User: The target is the bacterial addiction module toxin RelE.

Target sequence: MKVNFDIELLPEAVDFLEQLEEKAREKIYYNLRKSQFVNELFKKLNDFIWEFRTLHNNKAYRLFAFWDKTAAQKILVITTHGILKKTQKTPTKEIKKAEEIRRLYLEYKLQKNQQT

Starting nanobody, numbered sequentially along the chain: EVQLVESGGGVVQPGGSLRLSCAASGIALRLFSMYWYRQAAGIERELIARISAGGIIKYVDSVKGRFTISRDNSENTMYLQMNSLRAEDTGLYYCAAEFPGIREGGSEFYWGQGTLVTVSS

Here is the predicted structure of the unmutated complex.
């Protein structure tokens, strides 16, 4: 299926990536771009939260994300933050964190649009 | 509208301590990288401390070990604890908030009006 969304990184997601060694960061960026064509790299976690998945040197990286369909001419996937998974199951606290960041982002965007 | 309001400045003797606050409205600090700058009379505003959205903290060498930046996202407020103050720390202290450019835009950057710190014997 053809790609119909753009990916944006919020500051905490950028911070996470900047702390990683170069090869891991490059692999994650590669997989973000590839996820627009490969469904296995971008998976739904609940009603609102999705994750981008990257495996590098047996380490499982996750970037949490949500859809922003409020822009008139484009659909965005907004990446909230990243983790290096320590267990097989994604911690509930990380999903809750992504949900809170989503809420704050949408509130800020609504406020900003009302000022335009 | 976005507002950053600094408080906690004042007059203190060398070796003393002050705690500055930066209260935000119109933005959720949780989403932003935050900074403290200071400006002494007649010179350019200088960065002294940074705390990123993800909690990464950096200081300039002249304040390391004496100043501690922190934030409380539930109170939407950033702090600067200043210990062992020196005469050269005198200046107007500003907080700033940055939402880095995500895509085709540049960074969004907001400034406070400043709070004065005077260190004098």
């Amino acid at each position: 299926m053809k790609v119909n969304f753009d990916i944006e990184l919020l500051p905490e997601a950028v911070d996470f990536l900047e702390q990683l060694e170069e090869k891991a960061r490059e692999k994650i960026y590669y997989n973000l771009r590839k996820s627009q064509f490969v469904n296995e790299l971008f998976k739904k976690l609940n009603d609102f939260i999705w994750e981008f998945r990257t495996l590098h040197n047996n380490k499982a990286y996750r970037l949490f994300a949500f859809w922003d369909k409020t822009a008139a001419q484009k659909i965005l996937v907004i990446t909230t933050h990243g983790i290096l998974k320590k267990t097989q199951k994604t911690p509930t606290k990380e999903i809750k964190k992504a949900e809170e960041i989503r809420r704050l982002y949408l509130e800020y965007k609504l406020q900003k649009n009302q000022q335009t | 509208e976005v507002q950053l309001v600094e408080s906690g400045g004042g007059v203190v003797q060398p070796g003393g301590s002050l705690r500055l606050s930066c209260a935000a409205s119109g933005i959720a600090l949780r989403l932003f990288s935050m900074y403290w700058y200071r400006q002494a009379a007649g010179i350019e505003r200088e960065l002294i401390a940074r705390i990123s959205a993800g909690g990464i903290i950096k200081y300039v060498d002249s304040v390391k070990g004496r100043f501690t930046i922190s934030r409380d996202n539930s109170e939407n407020t950033m702090y600067l604890q200043m210990n062992s103050l020196r005469a050269e720390d005198t200046g107007l202290y500003y907080c700033a908030a940055e939402f880095p450019g995500i895509r085709e835009g540049g960074s969004e950057f907001y400034w406070g009006q400043g709070t004065l710190v005077t260190v004098s014997s």

Every structure and binding outcome here is computed, and none is measured.

Evaluate the effect of Arg50Lys/Gly54Asp on the nanobody's affinity for RelE.

Advisor: Predicted affinity decreases sharply. In the binder's CDR2, Arg50 only grazes target Asp15, while the Gly54 backbone hydrogen-bonds to it. The variant has no reliable binding pose. An aspartate at position 54 could repel Asp15, though this pair does not separate the two mutations.

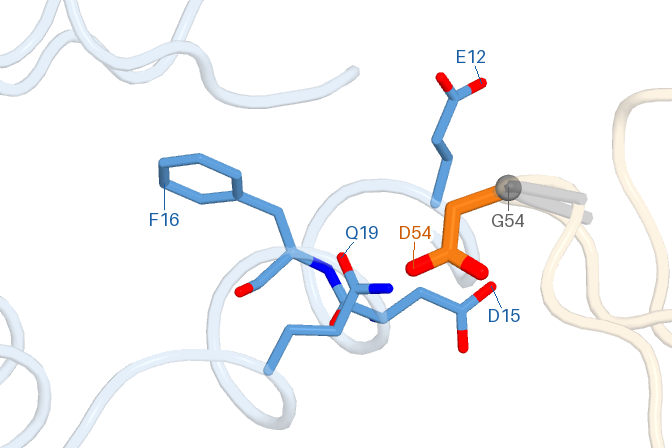
Gly54Asp overlaid on the earlier pose near target Glu12, Asp15 and Gln19, with the old side chain gray, the new one orange and target residues blue. Throughout, dashed lines are the polar contacts of just the one model drawn; a bond that most other predictions lack is treated as absent in the text.

User: Explain how Ile102Arg changes binding.

Advisor: It leaves predicted binding about as is. Ile102 in CDR3 rests against target Leu9, whereas arginine lies against target Glu8, near the like-charged Lys109. Binder Arg103 loses its salt bridge to Glu8, and binder Glu108 gains packing with target Lys112. These shifts may cancel out, and the starting design remains the parent sequence.

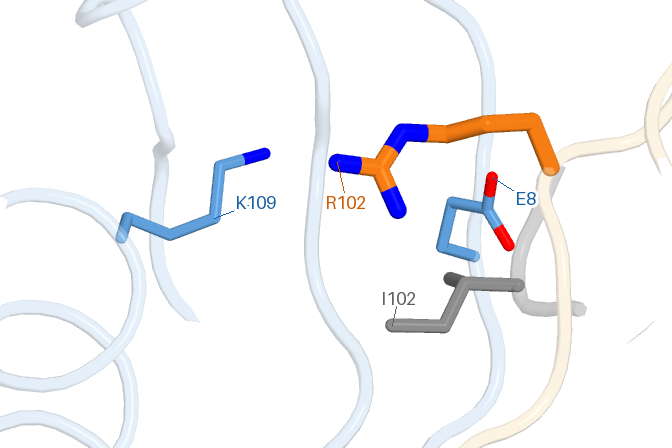
Ile102Arg near target Glu8 and Lys109, with the old binder overlaid on the new pose.

User: Evaluate Arg103Thr/Tyr110Arg: better binder, worse binder, or equivalent?

Advisor: A much worse binder is predicted, with no dependable pose. Threonine cannot keep Arg103's salt bridge to target Glu8, and arginine replaces a tyrosine that hydrogen-bonds to target Tyr108. Either mutation, or both, could be responsible.

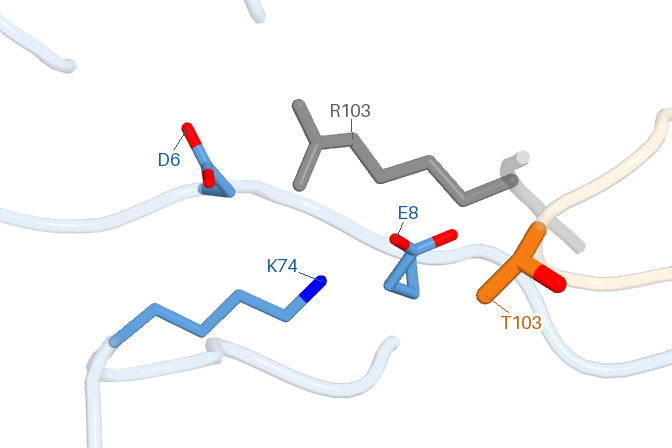
Arg103Thr overlaid on the earlier pose near target Asp6, Glu8 and Lys74.

User: Tag the Phe32Pro variant with one of: better, worse, tie.

Advisor: Better, by a large predicted margin. Phe32 in CDR1 lies against target Tyr108, while proline only brushes target Pro11. Binder Val2, in the framework, now meets Tyr108, and binder Arg103 loses its hold on target Glu8. Proline may stiffen the loop, or removing the bulky ring may let the binder settle more closely. Phe32Pro joins the parent sequence.

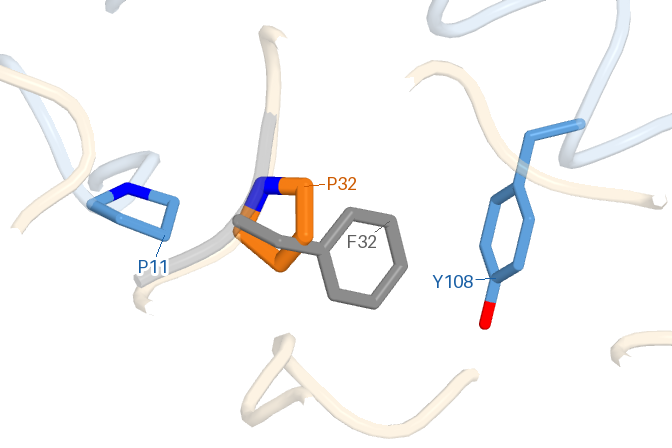
Phe32Pro with target Pro11 and Tyr108.

User: What effect does Gly54Leu/Phe99Tyr have on affinity?

Advisor: Computed affinity falls steeply. In the parent sequence, Gly54 bonds to target Asp15, and Phe99 in CDR3 nestles among target Leu10, Pro11, Tyr105 and Tyr108. The variant cannot be placed with confidence. Leucine may crowd CDR2, or the added hydroxyl may suit that largely nonpolar patch poorly.

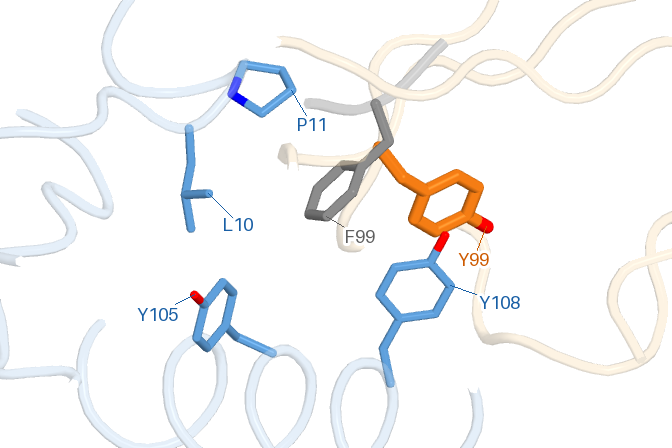
Phe99Tyr with target Leu10, Pro11, Tyr105 and Tyr108.

User: Briefly, how does Arg30Met/Gly101Asn change binding?

Advisor: It boosts predicted binding. Binder Arg30 forms a salt bridge with target Glu12 but sits near the positive Lys97. Methionine keeps the contacts with target Ile101 and Leu104 and adds packing against Lys97 and Glu100, so a neutral, flexible chain may suit this helix better.

Neither residue at binder position 101 touches the target steadily, but neighboring Ile102 leaves target Lys112 and gains Glu8 and Tyr105. Neither mutation can take sole credit, and both enter the parent sequence.

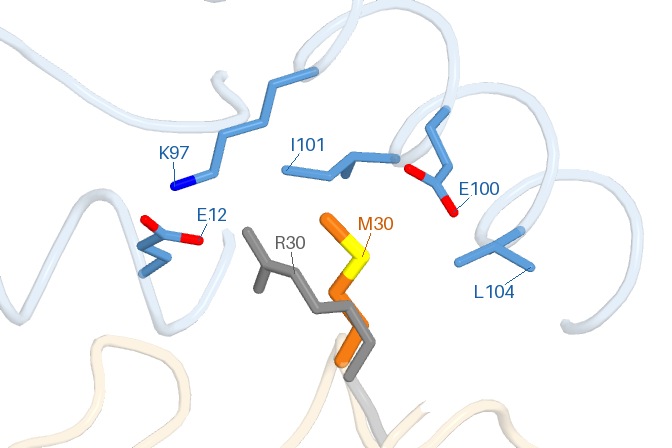
Arg30Met with target Glu12, Lys97, Glu100, Ile101 and Leu104.

User: Is Ile27Met/Gly54Arg a better, worse or equivalent binder?

Advisor: A far worse binder, by prediction. Binder Ile27 leans on target Tyr108 and Gly54 bonds to target Asp15, but the variant yields no trustworthy pose. Although arginine complements Asp15 in charge, position 54 may lack room for it. The methionine could also contribute.

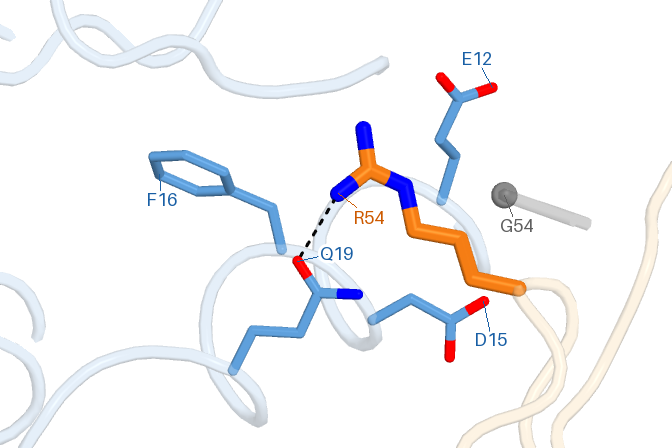
Gly54Arg with target Glu12, Asp15, Phe16 and Gln19.

User: Tag Ile56Asn/Phe99Trp as better, worse or tie.

Advisor: Worse, with a large predicted loss. Binder Ile56 lies across target Asp15 and Gln19, whereas asparagine hardly reaches Gln19. Tryptophan keeps Phe99's contacts with target Leu10, Pro11 and Tyr108 and adds Tyr105, but binder Met30 loses target Lys97 and Glu100. The cost may come from lost CDR2 packing, the larger ring shifting the binder, or both.

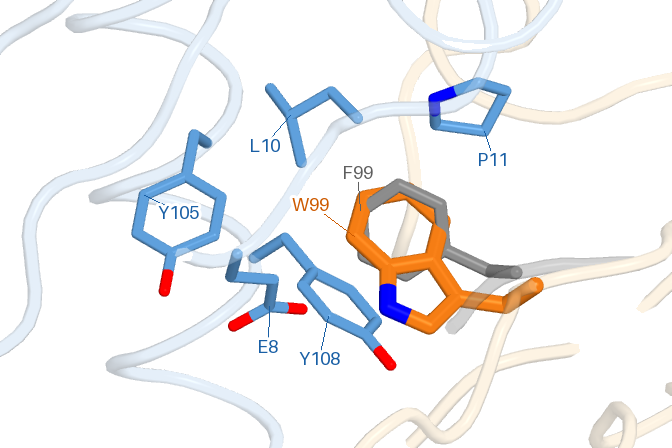
Phe99Trp with target Leu10, Pro11, Tyr105 and Tyr108.

User: Evaluate the effect of Ile56Leu/Phe99Ala on affinity.

Advisor: Affinity is expected to drop greatly, and no clear pose emerges. Alanine removes the ring that meets target Leu10, Pro11 and Tyr108, plausibly leaving a gap. Leucine also changes the shape presented to target Asp15 and Gln19, so the cause stays unresolved.

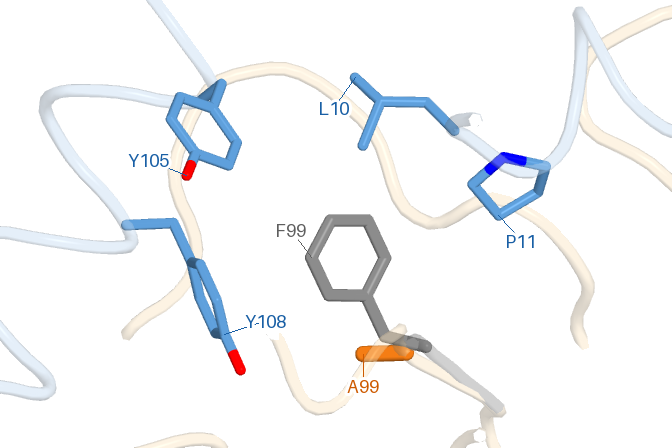
Phe99Ala overlaid on the earlier pose near target Leu10, Pro11 and Tyr108.

User: What does Gly26Phe do to binding?

Advisor: It severely erodes modelled binding. Gly26 in CDR1 just skims target Tyr108 and Gln111, and with phenylalanine the pose becomes uncertain. Such light contacts do not explain the loss, but the loop may need glycine's small size or backbone freedom.

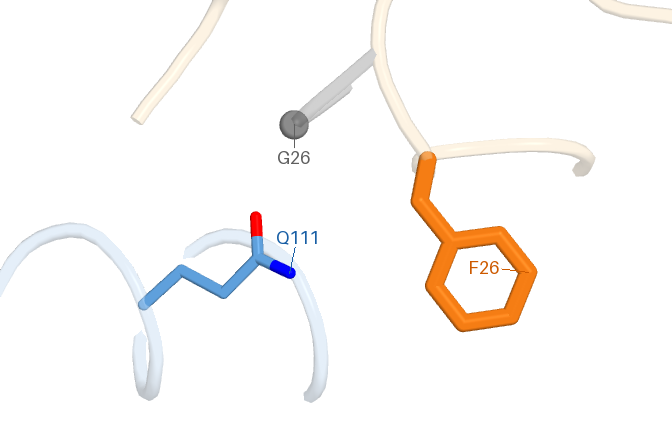
Gly26Phe overlaid on the earlier pose near target Gln111.

User: Evaluate Pro100Ile: better binder, worse binder, or equivalent?

Advisor: A much worse binder in the prediction. Binder Pro100 sits against target Pro11, while the isoleucine variant finds no convincing placement. Isoleucine is also nonpolar, which suggests that proline's ring shape or its restraint on CDR3 matters.

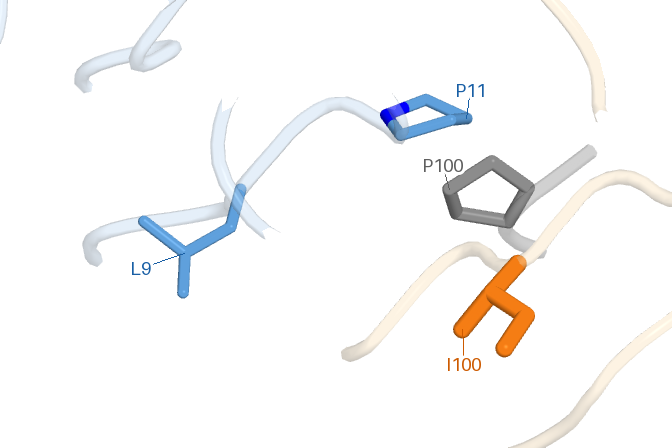
Pro100Ile overlaid on the earlier pose near target Leu9 and Pro11.

User: Which tag fits Leu31Lys: better, worse or tie?

Advisor: Worse, by a wide computed margin. Leu31 in CDR1 makes a hydrophobic contact with target Leu104, and the variant lacks a reliable pose. Burying a charge against that nonpolar part of the helix is probably costly.

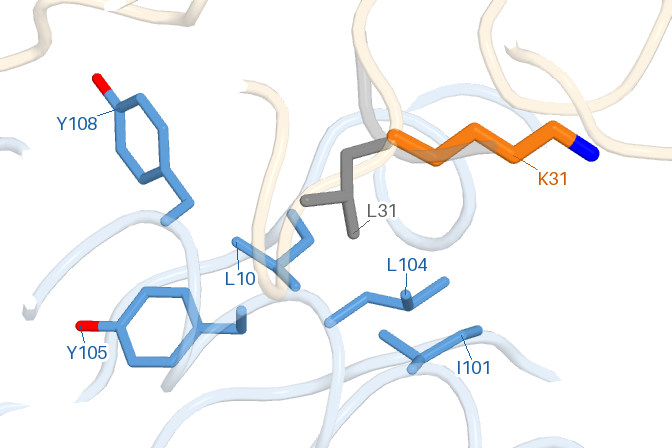
Leu31Lys overlaid on the earlier pose near target Ile101, Leu104 and Tyr105.

User: How does Ala53Tyr affect affinity?

Advisor: Predicted affinity decreases greatly. Binder Ala53 tucks against target Pro11 and Glu12, and its backbone hydrogen-bonds to Asp15. With tyrosine the complex is poorly defined, perhaps because the ring cannot fit where a methyl group does.

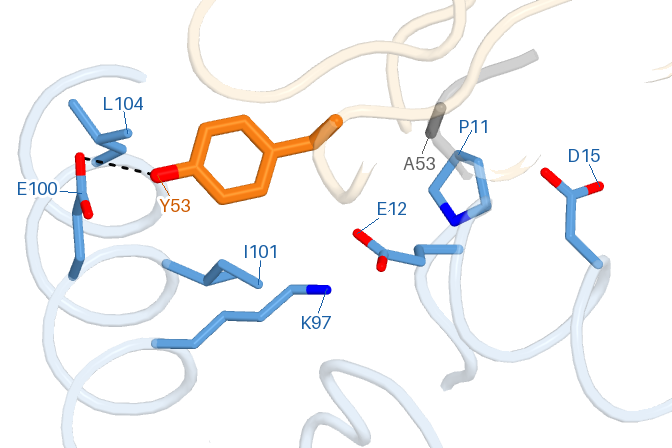
Ala53Tyr with target Pro11, Glu12, Asp15 and nearby helix residues.

User: Explain briefly how Met30Asn/Ser33Met changes binding.

Advisor: It is predicted to erode binding badly, leaving no credible pose. Binder Met30 spans target Lys97, Glu100, Ile101 and Leu104, while Ser33 lightly touches target Pro11. The shorter, polar asparagine may give up that packing, and methionine at position 33 may crowd Pro11. Their effects cannot be told apart.

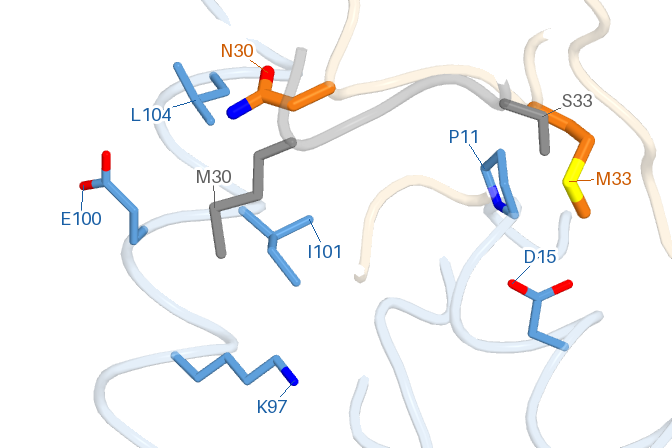
Met30Asn/Ser33Met with target Pro11, Lys97, Glu100, Ile101 and Leu104.

User: Does Gly54Asp alone give a better, worse or equivalent binder?

Advisor: A far worse binder is expected. Glycine's backbone bond to target Asp15 gives way to an uncertain pose, and this time the mutation is isolated. Repulsion may contribute, but variants carrying leucine or arginine here also fare badly, albeit with second mutations. A need for glycine's compactness or backbone geometry would fit them all.

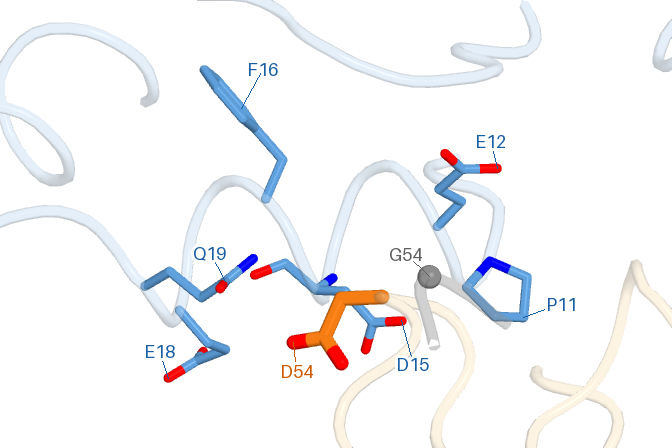
Gly54Asp overlaid on the earlier pose near target Glu12, Asp15, Glu18 and Gln19.

User: Tag the Arg103Lys variant: better, worse or tie.

Advisor: A predicted tie. In the parent sequence, Arg103 only grazes target Lys74, and lysine makes no lasting contact. Keeping the charge at such a lightly engaged position seems to change little. The mutation is not carried forward.

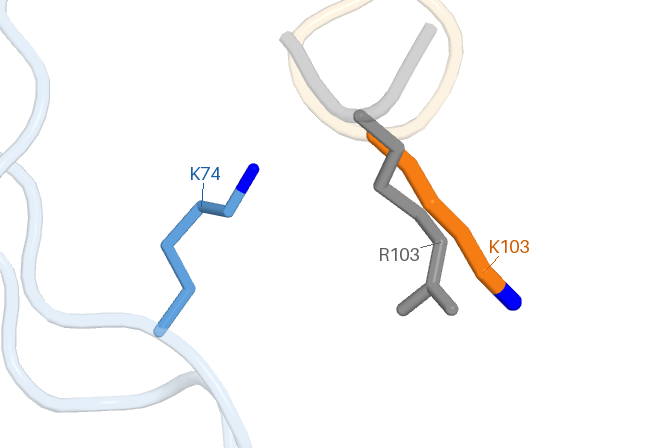
Arg103Lys with target Lys74.

User: Evaluate the effect of Tyr110Phe on affinity.

Advisor: There is no discernible effect on predicted affinity. Binder Tyr110 hydrogen-bonds to target Tyr108 and Lys112, while phenylalanine, lacking the hydroxyl, merely brushes them. Those bonds appear to add little, perhaps because water can replace them. The parent sequence keeps tyrosine.

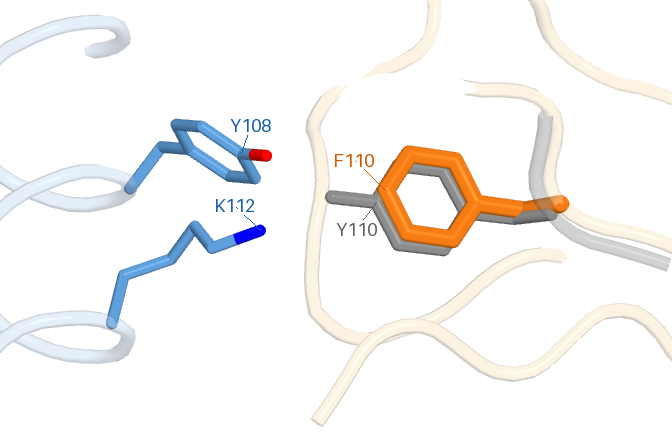
Tyr110Phe with target Tyr108 and Lys112.

User: Which design ranks highest, and what does this target want from a binder?

Advisor: The Arg30Met/Phe32Pro/Gly101Asn design ranks highest, with a confidently modelled interface and far better predicted binding than the start.

Its sequence: EVQLVESGGGVVQPGGSLRLSCAASGIALMLPSMYWYRQAAGIERELIARISAGGIIKYVDSVKGRFTISRDNSENTMYLQMNSLRAEDTGLYYCAAEFPNIREGGSEFYWGQGTLVTVSS

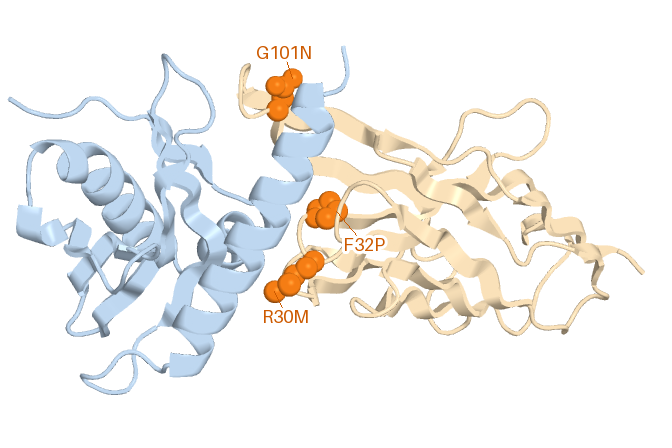
The whole final complex, with the target pale blue, the binder pale orange and side chains that differ from the start as orange spheres.

The predictions favor nonpolar side chains along the target helix from Lys97 to Tyr108, supplied by binder Val2, Ile27, Ala28, Met30 and Leu31. Proline in place of phenylalanine at position 32 gives the clearest gain, while Met30 and Asn101 are supported only as a pair.

Around target Pro11 and Asp15, they favor small residues at binder positions 53 and 54, whose backbones join Ser52 in hydrogen-bonding to Asp15. Hydrophobic Ile56, Phe99 and Pro100 pack alongside, though the evidence for the first two comes from paired mutations.

Binder positions 102, 103 and 110 tolerate arginine, lysine and phenylalanine respectively, without gain. The predictions argue against bulk at positions 26 and 53, a positive charge at 31, and replacing Gly54 or Pro100.